# Fitting a nanobody to the strands and helices of a kinase

How can a binder satisfy aromatic rings, exposed backbone and charged side chains at once? This site presents all three across its strands and helices, so burying greasy surface must be balanced against finding partners for polar groups. The target is a bifunctional hydroxymethylpyrimidine kinase/phosphomethylpyrimidine kinase from Eubacteriales, possibly a single domain of it.

Target: MVTPNLTEALILIGENLNNTNLNESNLVNIAKQVSNLGPSKVVITGIKIKDYIYNLSFDKNLDEAYFTSSPFNNISYSGTGDIFTSILTGMILNGHSLKNSVIKANNFISNVISYTSKFDTDRNDGVMFEMFLNELTN

Starting nanobody, the initial lead: EVQLVESGGGLVQPGGSLRLSCVGSGRSDNYEFMGWYRQAPGQEPEFLARIYPADLTFYADSVKGRFTISRDLAKSTVYLQMDYLKPEDTAVYYCNAQLRGRVDEAWGQGTQVTVSS

Computed backbone of the complex, before any changes:
């Protein structure tokens, strides 16, 4: 499984970011091309379209592409990408589908960001994720 | 539970147009996506179109260029504009949706579309 952002995914397949149209068909085709390099599971992260951040997952074995989204609210916290990848990897290793894993990981990160933003903390301190650890064990 | 109610089905001549509507219960910002499937007798359900937040759309190749998905956020309603209808478009059309953060999908009761001269 690989979890590149859009720029990294384009580099992996030898494409130019300036020539990439961010429509659904092109995004899915990028994920398929990344998967053709070897990995059966691909998650392209951090795709900004208007007021939303998308993650696109592709499972080659199911020929299944799936988008998850979170509202973009101009808040960015250190370490959220690493936490997302860790949750996703843990769920896949525990036998969950890629689709269900990205849904749960995305929901967890969204909840942690929403809670952390209420306290107006320094973004470099990271997210207040300790209060949400119970969501991962259920 | 999300409840979905389709409308707008009916009888239409080949080459005609129909617009299907689906009203979802609850707030429009709670949906990850809304979309459309169809099923003809004796066949497996066929995906047609899906719309995500920011109006990101996805179409099956079989209907691309003829069908258009859109929505009205204020009404929690998704539409399927169907143009240049053919007899093979005859089916029951189902609305479906997924709430953000949920793995299960909700389905409407279906609306019949018949394309016949």
């Amino acid at each position: 499984m690989v979890t590149p952002n859009l720029t990294e995914a384009l580099i992996l397949i030898g494409e130019n970011l300036n020539n990439t149209n961010l429509n659904e068909s092109n995004l899915v085709n990028i994920a398929k091309q990344v998967s053709n390099l070897g990995p059966s599971k691909v998650v392209i992260t951090g795709i900004k379209i208007k007021d939303y951040i998308y993650n696109l997952s592709f499972d080659k074995n199911l020929d299944e592409a799936y988008f998850t989204s979170s509202p973009f609210n101009n808040i960015s916290y250190s370490g959220t990408g690493d936490i997302f990848t860790s949750i996703l990897t843990g769920m896949i290793l525990n036998g969950h589908s890629l689709k269900n894993s990205v849904i749960k990981a995305n929901n967890f990160i969204s909840n942690v960001i929403s809670y952390t933003s209420k306290f107006d903390t320094d973004r470099n301190d990271g997210v207040m994720f300790e209060m949400f650890l119970n969501e991962l064990t259920n | 539970e999300v409840q979905l109610v389709e409308s707008g089905g009916g009888l239409v001549q080949p080459g005609g147009s129909l617009r299907l509507s689906c009203v979802g219960s609850g707030r429009s910002d709670n949906y990850e996506f809304m979309g459309w499937y169809r099923q003809a007798p004796g066949q497996e359900p066929e995906f047609l179109a899906r719309i995500y937040p920011a109006d990101l759309t996805f179409y099956a190749d079989s209907v691309k260029g003829r069908f258009t998905i859109s929505r009205d956020l204020a009404k929690s309603t998704v539409y399927l504009q169907m143009d240049y209808l053919k007899p093979e478009d005859t089916a029951v059309y189902y609305c479906n949706a997924q709430l953000r953060g949920r793995v299960d999908e909700a389905w409407g009761q279906g609306t019949q579309v018949t394309v016949s001269s």

Numbering runs sequentially along each chain, without an antibody scheme. All structures are predicted, and every binding outcome is computed from their interfaces rather than measured.

## 1. P53F + T57K

Problem: How do these two CDR2 swaps affect the starting design?

Solution: Predicted affinity is higher, and this mutant becomes the current lead. Like proline, Phe53 rests against target Tyr52, but the backbone hydrogen bond to target Tyr54 passes to binder Ala54. Binder Tyr52 gains a bond to the target's Phe67 backbone, while binder Arg100 loses one to target Ser69. Position 57 only grazes target Glu24, before and after. The loop may sit better, though neither swap is isolated.

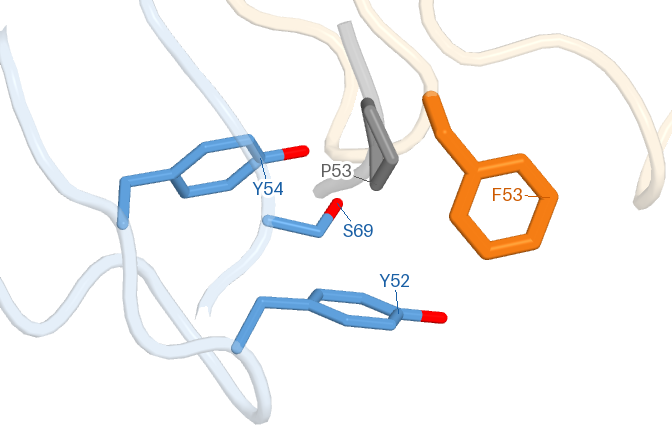
P53F near target Tyr52, Tyr54 and Ser69, with the old side chain gray, the new one orange and target residues blue. Throughout, dashed lines are the polar contacts of just the one model drawn; only those that persist from model to model count as bonds in the text.

## 2. E32P + G101N

Problem: What follows from proline in CDR1 and asparagine in CDR3?

Solution: Predicted affinity is far lower, and no reliable pose emerges. Binder Glu32 normally hydrogen-bonds to target Ser69's side chain and backbone, which proline's ring cannot do. Gly101's backbone bonds to target Asn107, an arrangement a side chain might disturb.

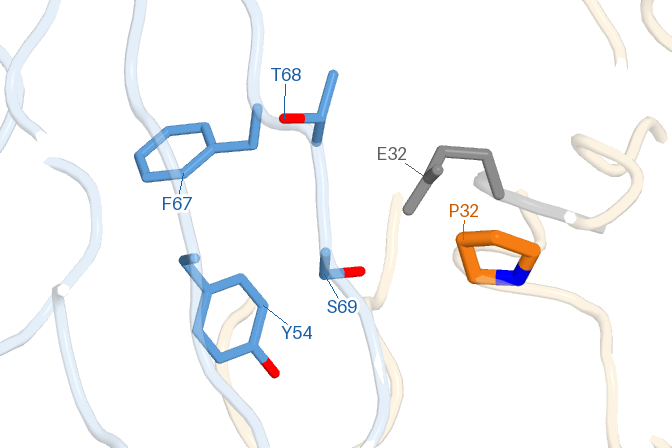
E32P beside target Tyr54, Phe67, Thr68 and Ser69.

## 3. F53M + L56R

Problem: How does CDR2 fare with methionine and arginine?

Solution: The mutant has much lower predicted affinity. It docks differently: Met53 lacks a steady partner, and Arg56 meets target Ser110. Leu56 had nestled against target Glu24, Ile49 and Phe67, a largely hydrophobic patch that may not suit arginine's charge.

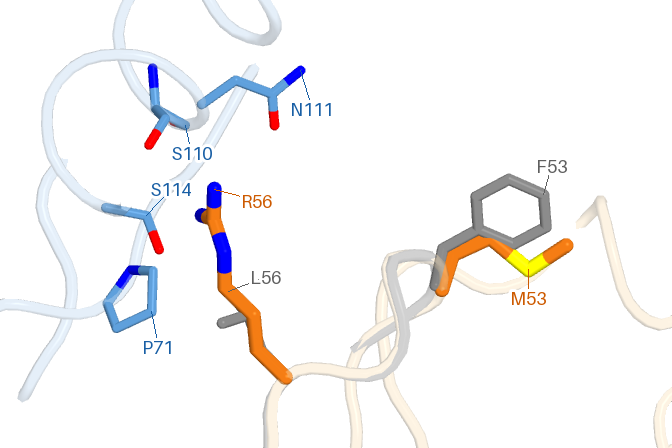
L56R and F53M near target Pro71, Ser110, Asn111 and Ser114, with the old binder laid onto the new pose.

## 4. D55N + G101L

Problem: What if CDR2 loses a charge and CDR3 gains a leucine?

Solution: Predicted affinity falls far lower, with no trustworthy placement. Binder Asp55 only brushes target Lys50, so suspicion leans toward replacing Gly101 at the helix carrying target Asn107.

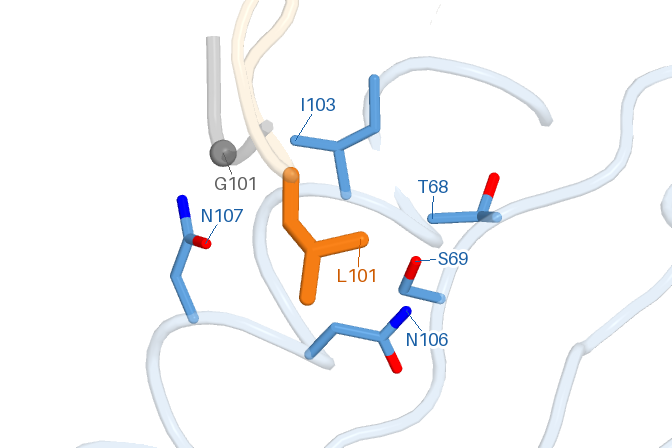
G101L near target Ile103, Asn106 and Asn107, with the mutant laid onto the earlier pose.

## 5. L56H + Q98W

Problem: What do new rings in CDR2 and CDR3 do?

Solution: They leave predicted affinity much lower and the pose uncertain. Polar histidine may serve Leu56's hydrophobic patch poorly, or tryptophan may crowd the spot where Gln98 skims target Lys99 and Ile103.

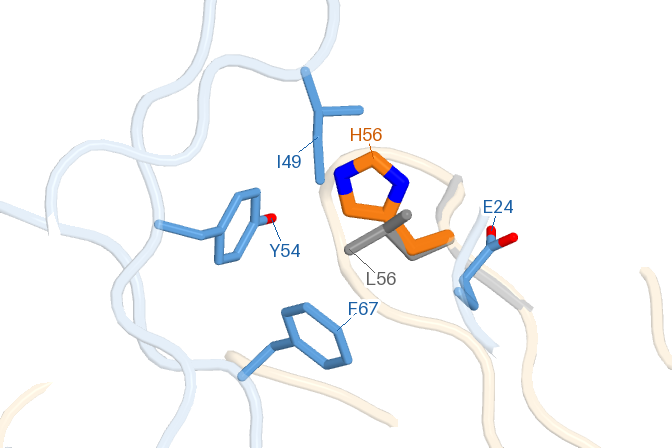
L56H near target Glu24, Ile49, Tyr54 and Phe67, with the mutant laid onto the earlier pose.

## 6. E32Y + G101P

Problem: How does tyrosine in CDR1 combine with proline in CDR3?

Solution: Far lower predicted affinity results, without a dependable pose. The carboxylate that bonds to target Ser69 is gone, and proline may bend the backbone away from target Asn107.

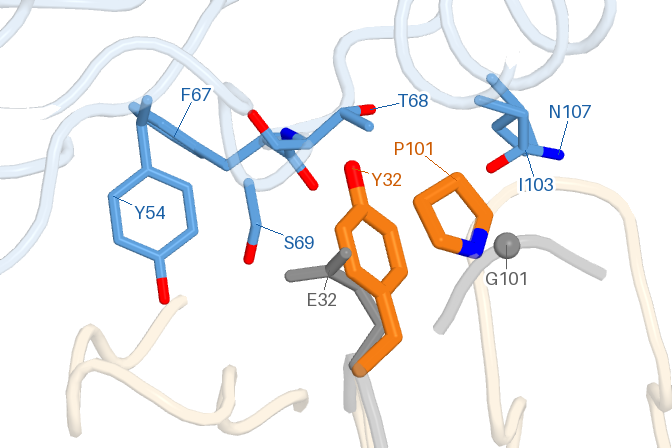
E32Y and G101P near target Ser69, Ile103 and Asn107, with the mutant laid onto the earlier pose.

## 7. R102M

Problem: What happens when this CDR3 arginine becomes methionine?

Solution: Predicted affinity is essentially unchanged, so the current lead stays. Either side chain hardly reaches target Ile103, suggesting this charge contributes little.

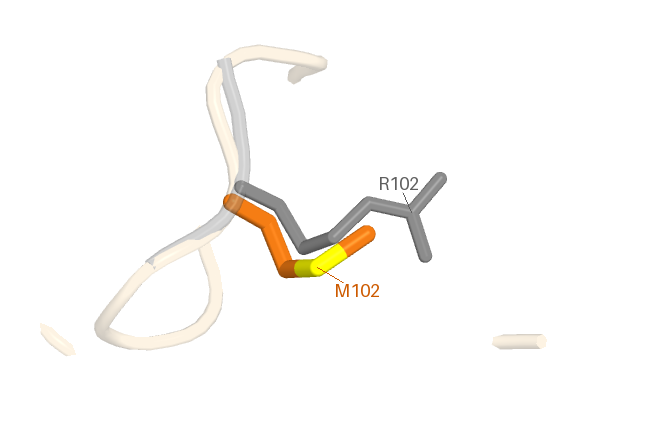
R102M, with no target residue close enough to draw.

## 8. F53R + L56F

Problem: How do arginine and phenylalanine perform in CDR2?

Solution: Predicted affinity stays about level, and neither swap is kept. Arg53 still lies against target Tyr52 and adds a hydrogen bond to target Ser69. Phe56 keeps leucine's partners and also reaches target Tyr54. The patch apparently accepts a nonpolar ring, but extra contacts bring no net gain.

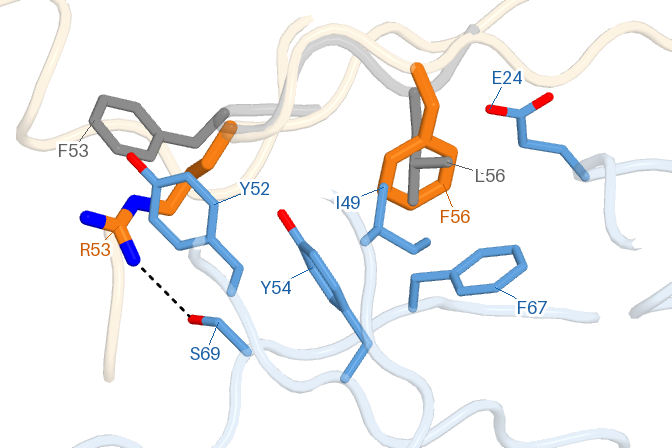
L56F and F53R among target Glu24, Ile49, Tyr52, Tyr54, Phe67 and Ser69.

## 9. F53G + G101Y

Problem: What if CDR2 sheds a ring and CDR3 acquires one?

Solution: Predicted affinity ends up far lower. Tyr101 lies against target Asn106, Asn107 and Ser110, hydrogen-bonding to the last, but glycine's backbone bond disappears. Gly53 scarcely reaches target Tyr52, and binder Tyr52 and Ala54 lose their bonds to the strands. New bonds from binder Arg100 to target Ser69 apparently cannot compensate.

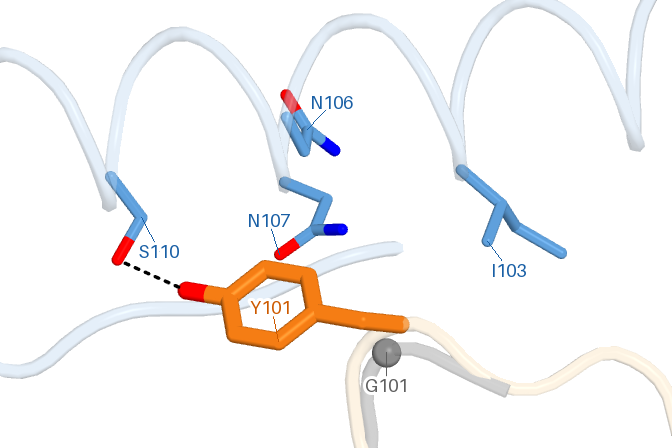
G101Y beside target Ile103, Asn106, Asn107 and Ser110.

## 10. G101R + V103N

Problem: How does a more polar CDR3 fare?

Solution: Its predicted affinity is much lower. Arg101 keeps the backbone bond to target Asn107, and Asn103 keeps valine's partners, target Asn100 and Ile103. The contacts do not explain the drop, though burying an amide against isoleucine could be costly.

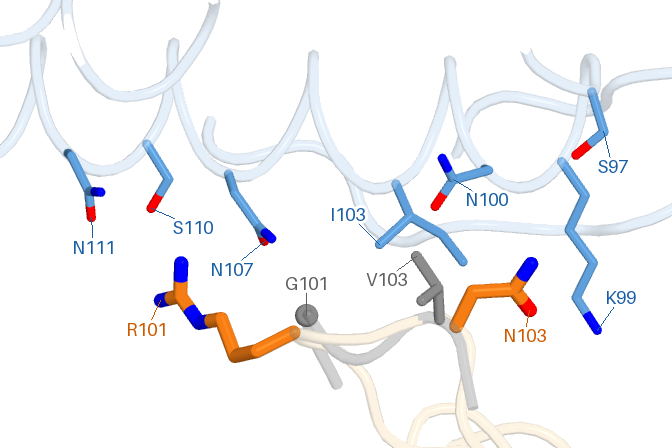
V103N and G101R near target Lys99, Asn100, Ile103 and Asn107.

## 11. Y52R + G101V

Problem: What comes of arginine in CDR2 with valine in CDR3?

Solution: Predicted affinity drops far lower, and no convincing pose is found. Binder Tyr52 both packs against target Phe67 and bonds to its backbone, a fit flexible arginine may not reproduce. Losing Gly101 could also be responsible.

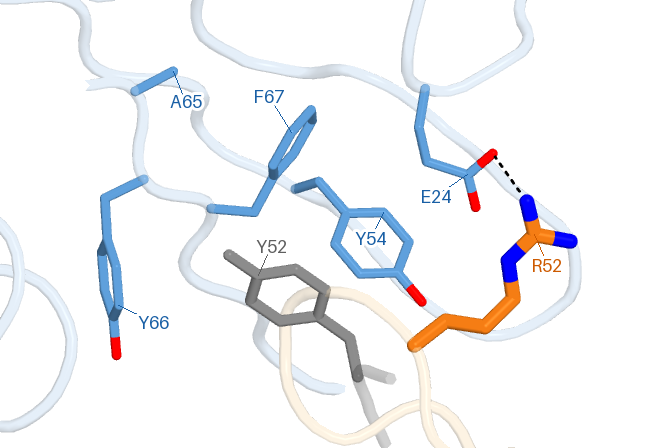
Y52R near target Tyr54, Ala65, Tyr66 and Phe67.

## 12. F33E

Problem: What does trading a CDR1 ring for an acid do?

Solution: This swap alone makes predicted affinity far lower. Glu33 still touches target Tyr66, which binder Tyr52 now contacts too. A carboxylate is costly to strip of water and probably replaces ring-to-ring packing poorly.

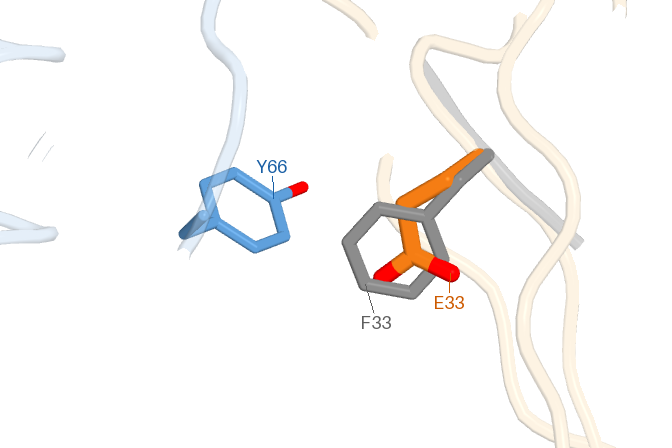
F33E beside target Tyr66.

## 13. Y52W

Problem: How does a larger aromatic fare at this CDR2 position?

Solution: Predicted affinity is lower. Trp52 covers target Tyr66 as well as Phe67 but loses the hydrogen bond to Phe67's backbone. Tyrosine's hydroxyl seems worth more than the added surface.

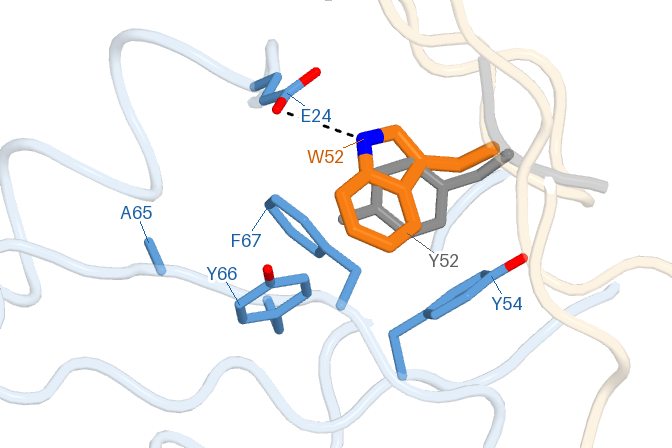
Y52W near target Tyr54, Ala65, Tyr66 and Phe67.

## 14. F58P

Problem: What does proline do at the end of CDR2?

Solution: Predicted affinity comes out higher, making this mutant the current lead. Phe58 touches target Glu24 and Val28, whereas Pro58 retains only Glu24. Contacts do not account for the gain; proline may stiffen the backbone helpfully.

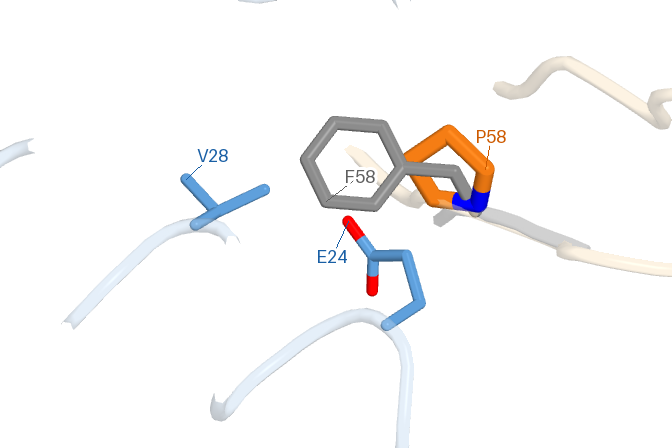
F58P beside target Glu24 and Val28.

## 15. F53M + D104P

Problem: How does methionine in CDR2 pair with proline in CDR3?

Solution: The pair gives higher predicted affinity and joins the current lead. Met53 preserves the packing against target Tyr52, which binder Ala54 now shares. Neither Asp104 nor Pro104 steadily touches the target, yet binder Gln98 gains a hydrogen bond to target Lys99 and packing against target Ile103, while binder Val103 leaves target Lys104. Proline may reshape CDR3, though credit cannot be divided. Methionine's acceptability here points toward L56R as the trouble in mutant 3.

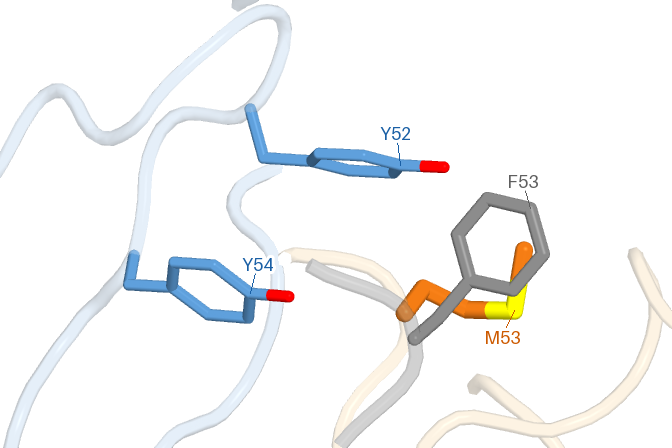
F53M beside target Tyr52 and Tyr54.

## 16. Q98H + G101F

Problem: What follows from two new rings in CDR3?

Solution: Predicted affinity is much lower. His98 still touches target Ile103 but hydrogen-bonds to target Tyr66 instead of Lys99. Phe101 keeps the bond to target Asn107 and adds packing on Ser70, Pro71 and Ser110. Meanwhile binder Val103 and Glu105 lose packing against target Asn100 and Lys99 respectively, suggesting a displaced loop.

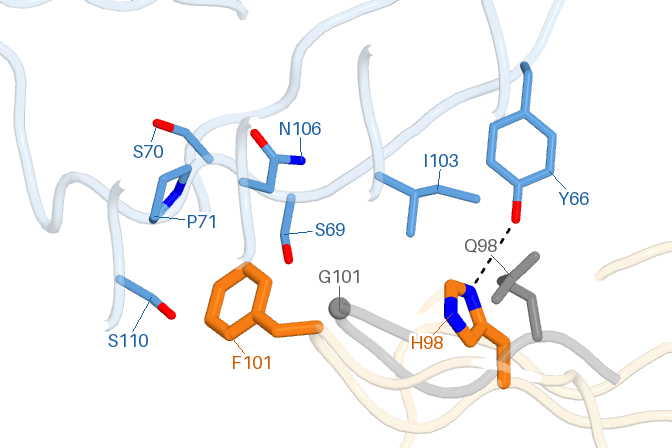
G101F and Q98H near target Tyr66, Ser70, Pro71, Ile103 and Ser110.

## What this target wants

The best design is mutant 15, carrying P53M + T57K + F58P + D104P relative to the start, with far higher predicted affinity and a confidently modelled interface.

Final nanobody: EVQLVESGGGLVQPGGSLRLSCVGSGRSDNYEFMGWYRQAPGQEPEFLARIYMADLKPYADSVKGRFTISRDLAKSTVYLQMDYLKPEDTAVYYCNAQLRGRVPEAWGQGTQVTVSS

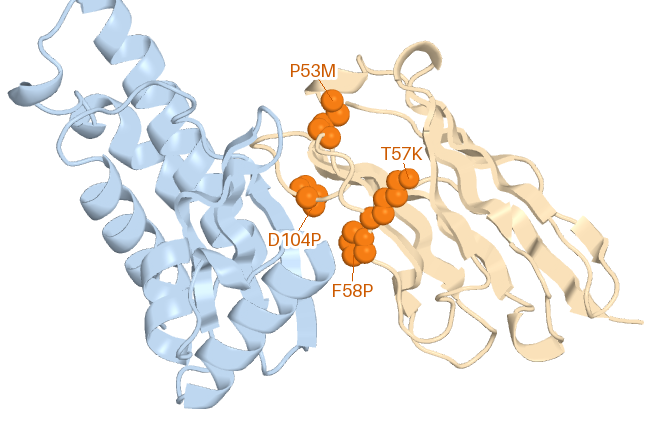
The final complex, with the target pale blue, the binder pale orange and side chains differing from the start as orange spheres.

Along the strands, the predictions favor binder Phe33 against target Tyr66, and binder Tyr52 packing and hydrogen-bonding at target Phe67. Binder position 56 suits leucine or phenylalanine against target Ile49 and Phe67. Position 53 accepts several long or bulky side chains against target Tyr52, and position 58 prefers proline to phenylalanine. Binder Glu32 and Arg100 bond to target Ser69, while binder Ala54's backbone bonds to target Tyr54.

Along the helix, the favored design sets binder Gln98 and Glu105 against target Lys99, binder Val103 against target Ile103, and binder Gly101's backbone against target Asn107. Every mutant replacing that glycine has far lower predicted affinity, although each carries a second swap.

The predictions argue against an acid at binder position 33, tryptophan at 52 and, less certainly, polar residues at 56 or 103 and the loss of Glu32. They do not reward added bulk simply because it touches more of the target.